Side-chain swaps in a nanobody directed at a Streptomyces peptide hydroxylase

The binder covers a largely helical surface of an aKG-HExxH-type peptide beta-hydroxylase from Streptomyces, where leucines and alanines lie among charged side chains. All structures and effects on binding are computed estimates, none tested by experiment.

Target sequence, possibly a single domain: PRPVGGVLQGAYAHLALADLRARAALLPGLAPTARREALARRDSCLRQVARALAVLLESAELTPAGREFVIAMERHLAGLARPGGPDVTIGTASPVGDVR

Starting nanobody: QVQLQESGGGLVQAGGSLRLSCAASGRTSSILTMGWFRQAPGKEREFVAAIYLALDLTKYVDSVKGRFTISRDNSKNTVYLEMNSLKPEDTAVYYCGASERLALGRRLSGYDAYWGQGTQVTVSS

This is the structural model for those sequences.
Amino acid sequence: PRPVGGVLQGAYAHLALADLRARAALLPGLAPTARREALARRDSCLRQVARALAVLLESAELTPAGREFVIAMERHLAGLARPGGPDVTIGTASPVGDVR
Amino acid sequence: QVQLQESGGGLVQAGGSLRLSCAASGRTSSILTMGWFRQAPGKEREFVAAIYLALDLTKYVDSVKGRFTISRDNSKNTVYLEMNSLKPEDTAVYYCGASERLALGRRLSGYDAYWGQGTQVTVSS
Repeated sequence: PRPVGGVLQGAYAHLALADLRARAALLPGLAPTARREALARRDSCLRQVARALAVLLESAELTPAGREFVIAMERHLAGLARPGGPDVTIGTASPVGDVR
Repeated sequence: QVQLQESGGGLVQAGGSLRLSCAASGRTSSILTMGWFRQAPGKEREFVAAIYLALDLTKYVDSVKGRFTISRDNSKNTVYLEMNSLKPEDTAVYYCGASERLALGRRLSGYDAYWGQGTQVTVSS
């Protein structure tokens, strides 16, 4: 059996790193090549998080609280990956982690 | 809530190519993953390929790697399955599926799964 706690902690840490890289890509005055590299690094982190979260969401070992935490991380990941920025869909607010 | 419409199936000779399309409509903003599954007569539906729409992260069953490519258009409402070097064992009804979760695994069945009606692909020898 896989150590679910270790996968969860790894996913959390990589999500924090992806968040940092997403924010770095939005810095004003960033050269185009630097911005492209920051976005590539963000995407690399986000892919690692997505793989880990997919494993966790398919796991039977999560408690209900653990599952809610994983779902919250999934929402954060989706917000960081969003190319257009804030959610503009009518009638819904953007989840936490919706950054450009 | 989400409607999926497949197209592009047909009859093709072994070695040939087909491109399947799946258009999603309705409340598509909640869809995180789309994928393709197939079902041959008398067999269970099996996973073929999936894509996580936000990152274009893909997963394929081993038997189609190098021959099939899943992709999407810029709208994120349509995904494609480019099938090359087709073999008779690829003959099946191909179903588009969609999920509100990260379902890049061997199962798309789970929370909030949606399915199209299927499109027949027949590969003759």

Numbering is sequential along each chain and follows no antibody scheme. Initially, the binder's CDR2 loop rests Tyr52 on target Leu77, Leu55 on target Leu46, Arg47 and Ala81, and Leu57 on target Arg51. From CDR3, Leu102 lies against target Ala50, Leu53, Ala54 and Glu74. Each step modifies the parent, the best design up to that point.

Step 1. With L32N, the binder is predicted to hold the target more tightly. Leu32 in CDR1 leans on target Glu74, whereas Asn32 has no lasting contact. The benefit may come from removing a hydrophobic side chain from beside a carboxylate. L32N is carried forward.

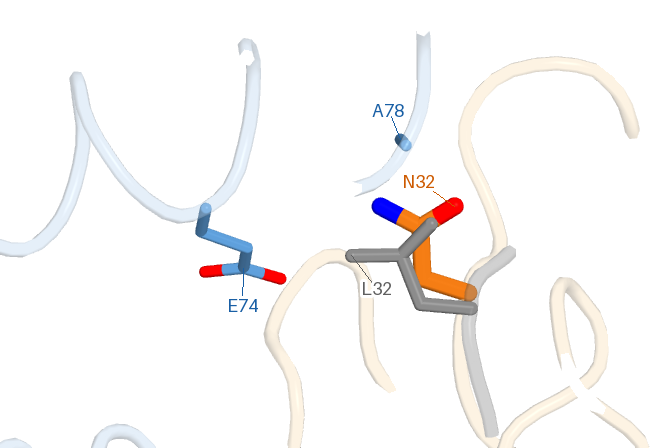
L32N near target Glu74 and Ala78, with the old side chain gray, the new one orange and target residues blue. In every panel, a dashed line is a polar contact in that particular model; the description keeps to bonds found in a majority of the models.

Step 2. Y52H, R106S and R107S are evaluated together, and the prediction is strongly unfavorable. In the parent, Tyr52 covers target Leu77, and both CDR3 arginines graze target Glu58. The variant cannot be placed reliably, so the smaller, more polar ring and the lost charges remain joint suspects. The parent stands.

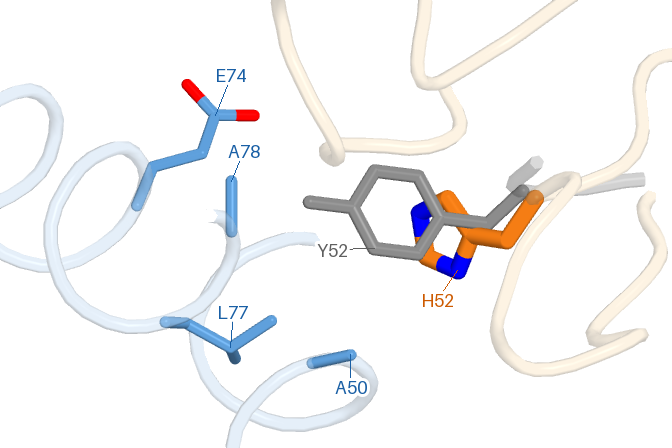
Y52H with target Ala50, Glu74, Leu77 and Ala78.

Step 3. If R101F is applied, predicted binding drops sharply. Arg101 in CDR3 only brushes target Ile71 and Glu74, yet its replacement leaves no dependable binding geometry. A positive charge near Glu74 may matter more than such light contact suggests. Arg101 stays.

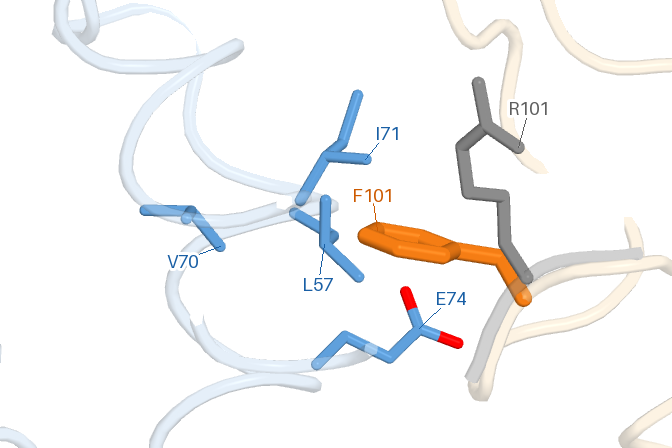
R101F, laid onto the parent's pose, with target Leu57, Val70, Ile71 and Glu74.

Step 4. When Y52T is introduced, the modeled complex is weaker. Its arrangement is uncertain, but threonine is probably too short to replace the tyrosine ring against target Leu77. Tyr52 is retained.

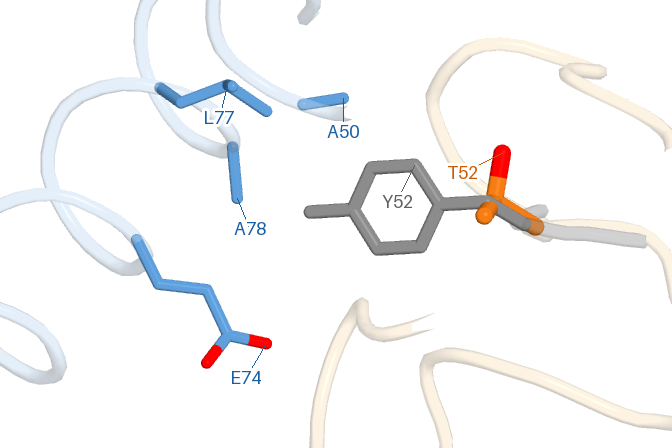
Y52T, laid onto the parent's pose, with target Ala50, Glu74, Leu77 and Ala78.

Step 5. Introduced together, L55Y, E100Y and L102S give a severely compromised predicted affinity. Binder Leu55 and Leu102 supply much of the parent's nonpolar packing, while Glu100 scarcely reaches target Glu74. No convincing complex emerges. Enlarging one leucine and shrinking the other to polar serine could each spoil the fit, and the set is discarded.

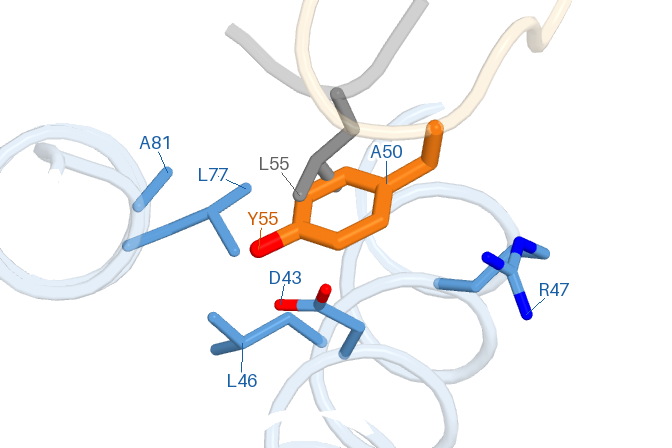
L55Y with target Asp43, Leu46, Arg47, Ala50, Leu77 and Ala81.

Step 6. Carrying Y52R, L57E and G105R, the binder is expected to bind far more loosely. In the parent, binder Leu57 rests on target Arg47 and Arg51, and the Gly105 backbone hydrogen-bonds to target Glu58. The new Glu57 and Arg105 look complementary in charge, but the variant finds no settled position. Lost packing at binder positions 52 and 57 may outweigh any attraction. None is kept.

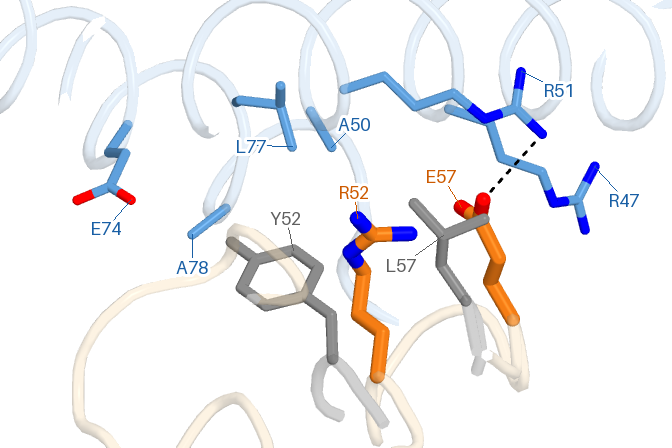
L57E and Y52R with target Arg47, Ala50, Arg51, Glu74, Leu77 and Ala78.

Step 7. G110R and Y111N are assessed as a pair, and the computed effect is unfavorable. Neither CDR3 position touches the target consistently before or after, so contacts do not explain the decline. The parent is unchanged.

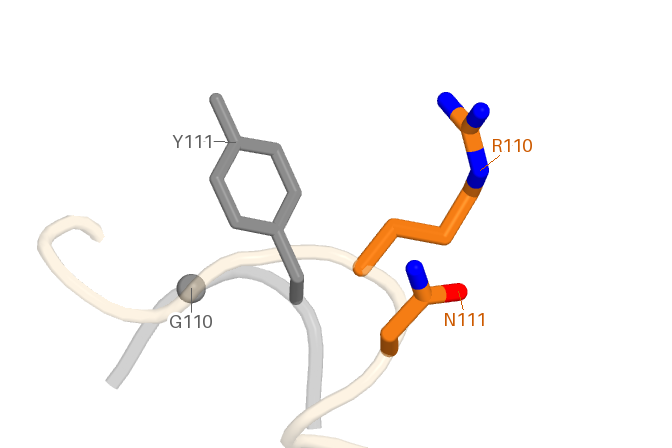
G110R and Y111N, with the parent laid onto the new pose and no target residue close enough to draw.

Step 8. If Y52G, L55M and R101N are applied, binding is predicted to fall steeply. The swaps remove the ring on target Leu77, alter the packing on target Leu46, Arg47 and Ala81, and delete the charge near target Glu74. With no trustworthy pose, their contributions cannot be separated. All are dropped.

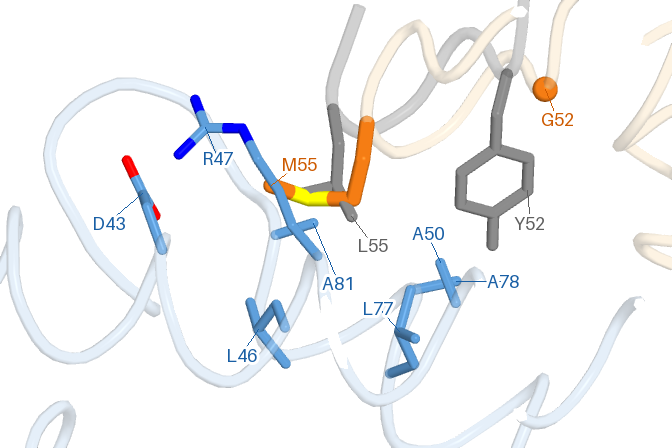
L55M and Y52G with target Asp43, Leu46, Arg47, Ala50, Leu77, Ala78 and Ala81.

Step 9. When Y52F, L55I and L104E are introduced, the modeled complex is much weaker and poorly defined. The CDR2 swaps are conservative, but Glu104 replaces a leucine that skims target Ala54 and Glu58. Repulsion between the glutamates is plausible, as is a poor fit of isoleucine. The parent remains.

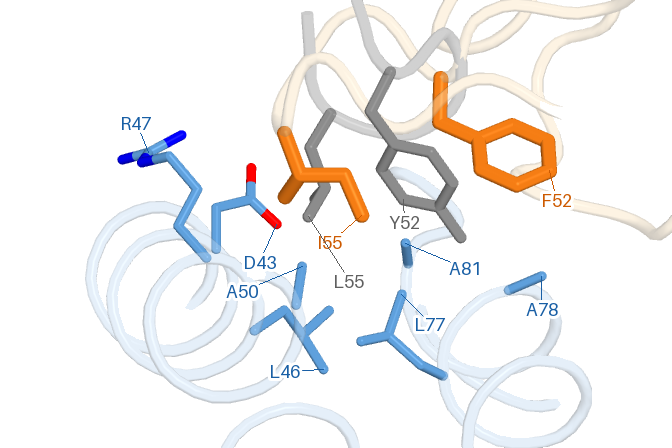
L55I and Y52F with target Asp43, Leu46, Arg47, Ala50, Leu77, Ala78 and Ala81.

Step 10. On its own, Y52K gives a greatly reduced predicted affinity and no credible pose. Lysine has length, but its flexible, charged chain probably makes a poor cover for target Leu77. As in step 4, the tyrosine is preferred.

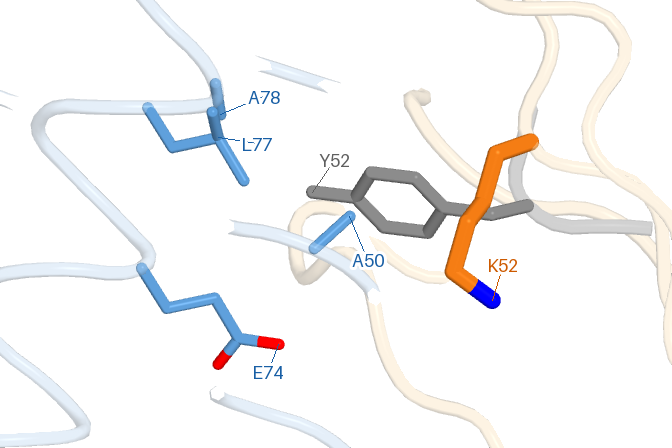
Y52K with target Ala50, Glu74, Leu77 and Ala78.

Step 11. With G105Q and R107N, the binder is predicted to bind much more loosely. Both positions face target Glu58, Gly105 through a backbone hydrogen bond and Arg107 through a glancing contact. Amides can donate hydrogen bonds to glutamate, but here no reliable complex forms and the cause is unclear. The pair is set aside.

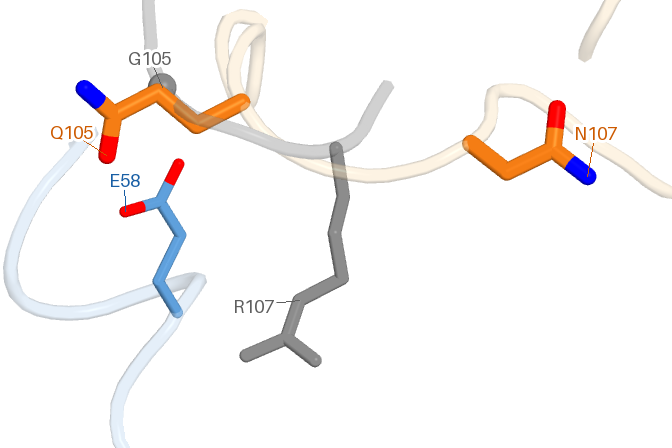
G105Q and R107N with target Glu58.

Step 12. Y52F and L55F are evaluated jointly, and the forecast is strongly unfavorable. Tyr52 loses only its hydroxyl, while a rigid ring replaces the leucine lying on target Leu46, Arg47 and Ala81. Crowding there is possible, although the uncertain geometry cannot exclude a role for the hydroxyl. Neither is adopted.

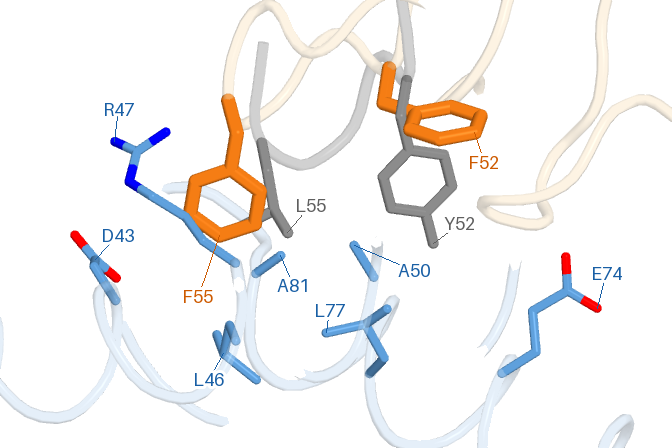
L55F and Y52F with target Asp43, Leu46, Arg47, Ala50, Glu74, Leu77 and Ala81.

Step 13. If Y52W, G105R and R107Y are applied, expected binding goes down markedly. A larger ring must fit over target Leu77, and the CDR3 segment facing target Glu58 trades its flexible glycine for bulk. Either could explain why the variant has no well-defined placement. The parent stands.

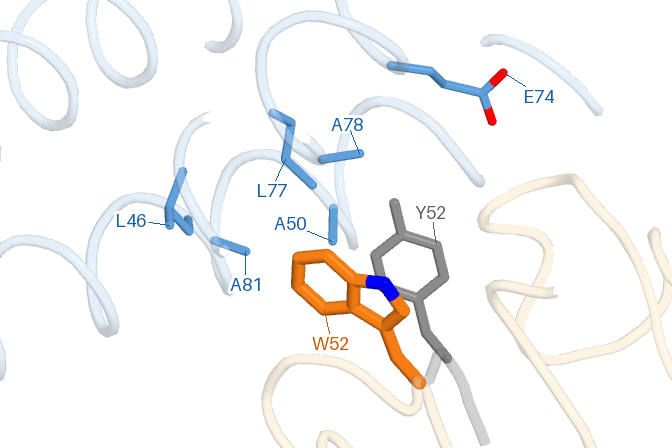
Y52W with target Leu46, Ala50, Glu74, Leu77, Ala78 and Ala81.

Step 14. When R106G, R107N and G110R are introduced, the modeled complex is tighter. Binder positions 106 and 107 still only graze target Glu58, but Arg110, unlike the glycine it replaces, packs on target Leu57 and forms a salt bridge with target Glu74. Relocating positive charge may be what helps, though G110R made no such contacts in step 7 and probably depends on its neighbors. All three are carried forward.

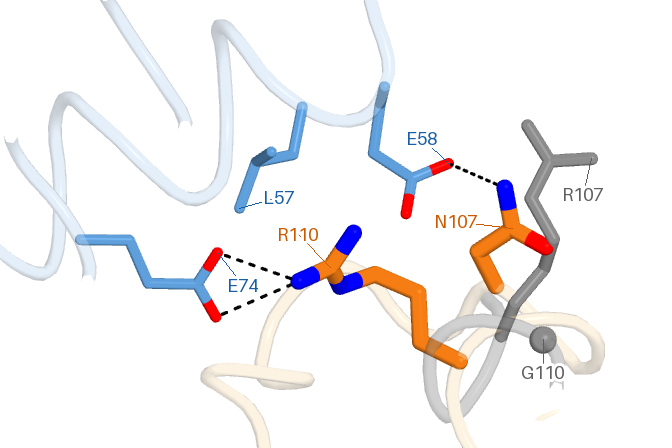
R107N and G110R with target Leu57, Glu58 and Glu74, the parent laid onto the new pose.

Step 15. Introduced together, E100G and G105Q give an improved predicted affinity. Gln105 packs on target Ala54 and Glu58, which glycine hardly reached. Binder position 100 has no steady contact either way, though losing its negative charge may suit this acidic region. The pose shifts, and Arg110 leaves target Leu57 and Glu74 to pair with Glu58. Gln105 and Asn107, unfavorable together in step 11, now coexist, suggesting that the rest of the loop matters. This becomes the parent.

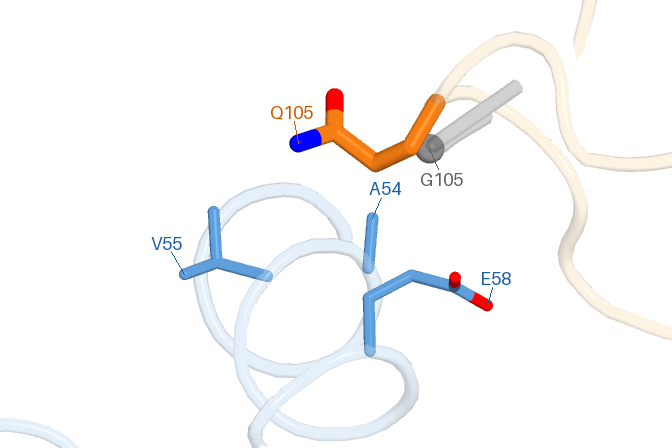
G105Q with target Ala54, Val55 and Glu58.

Step 16. With N32Q, L55I and L104V, the binder is predicted to attach far more loosely, in no definite pose. In the parent, Asn32 skims target Ala78 and Arg82, and Leu104 skims target Ala54. Leu55 is more engaged, adding a backbone hydrogen bond to target Arg47 to its packing. That makes isoleucine's altered shape a suspect, though an unproven one. The set is rejected.

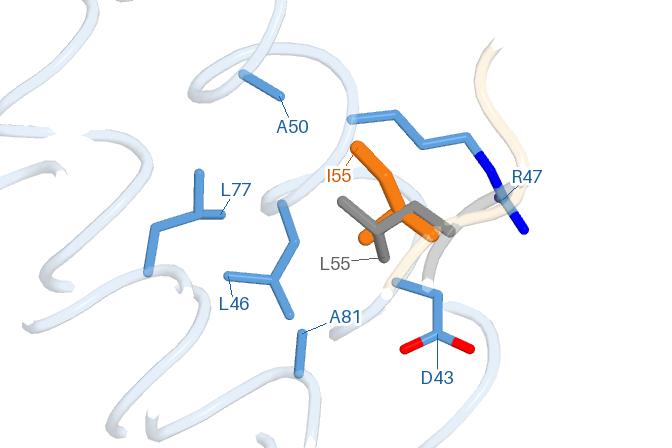
L55I, laid onto the parent's pose, with target Asp43, Leu46, Arg47, Ala50, Leu77 and Ala81.

Step 17. L55V, N107H and R110Y are evaluated together, and the predicted effect is strongly unfavorable. His107 preserves the asparagine's hydrogen bond and packing with target Glu58, but Tyr110 gives up the salt bridge there. Val55 keeps target Leu46 and Arg47 but falls short of Ala81. As the pose shifts, binder Ala54 also leaves target Ala81, and binder Arg101 loses its salt bridge to target Glu74 and approaches the like charge of target Arg75. These losses probably compound, and the parent is kept.

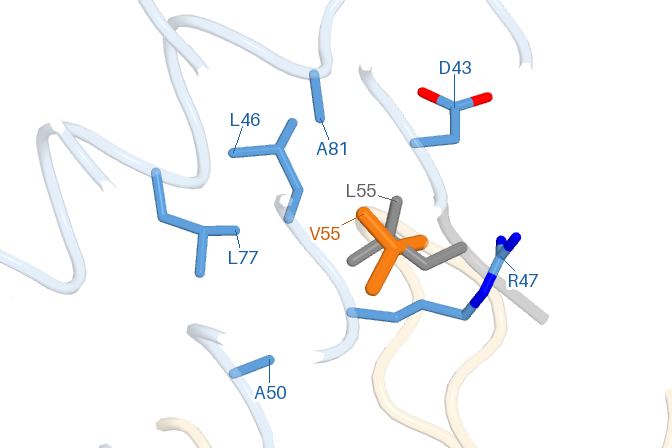
L55V with target Asp43, Leu46, Arg47, Ala50, Leu77 and Ala81.

The best design is that of step 15, carrying L32N, E100G, G105Q, R106G, R107N and G110R. It is predicted to bind far better than the starting nanobody, with moderate confidence in the modeled interface.

Final sequence: QVQLQESGGGLVQAGGSLRLSCAASGRTSSINTMGWFRQAPGKEREFVAAIYLALDLTKYVDSVKGRFTISRDNSKNTVYLEMNSLKPEDTAVYYCGASGRLALQGNLSRYDAYWGQGTQVTVSS

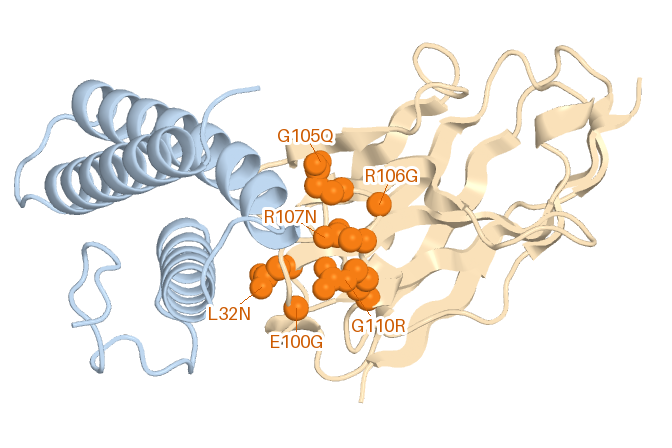
The final complex, target pale blue and binder pale orange, with side chains that differ from the start as orange spheres.

For this target, the predictions favor a nonpolar center flanked by partners for two glutamates. The center takes binder Tyr52 on target Leu77, binder Leu55 and Ala54 on the target patch around Ala81, binder Leu57 on target Ala50 and Arg51, and binder Leu102 across target Ala50, Leu53, Ala54 and Leu57. Backbone hydrogen bonds join binder Ser29, Leu55 and Leu102 to target Arg82, Arg47 and Glu74, respectively. Target Glu74 is best matched by the positive charge of binder Arg101, and target Glu58 by binder Arg110 and the amides of Gln105 and Asn107. At binder position 32, asparagine is preferred to leucine.

The predictions argue against short or charged replacements for binder Tyr52 and against phenylalanine at 101. Every variant altering binder Leu55 also fares badly, though always alongside other swaps. CDR3 offers room for gains, but its swaps are best judged in combination, since the same residue can appear in both favorable and unfavorable loops.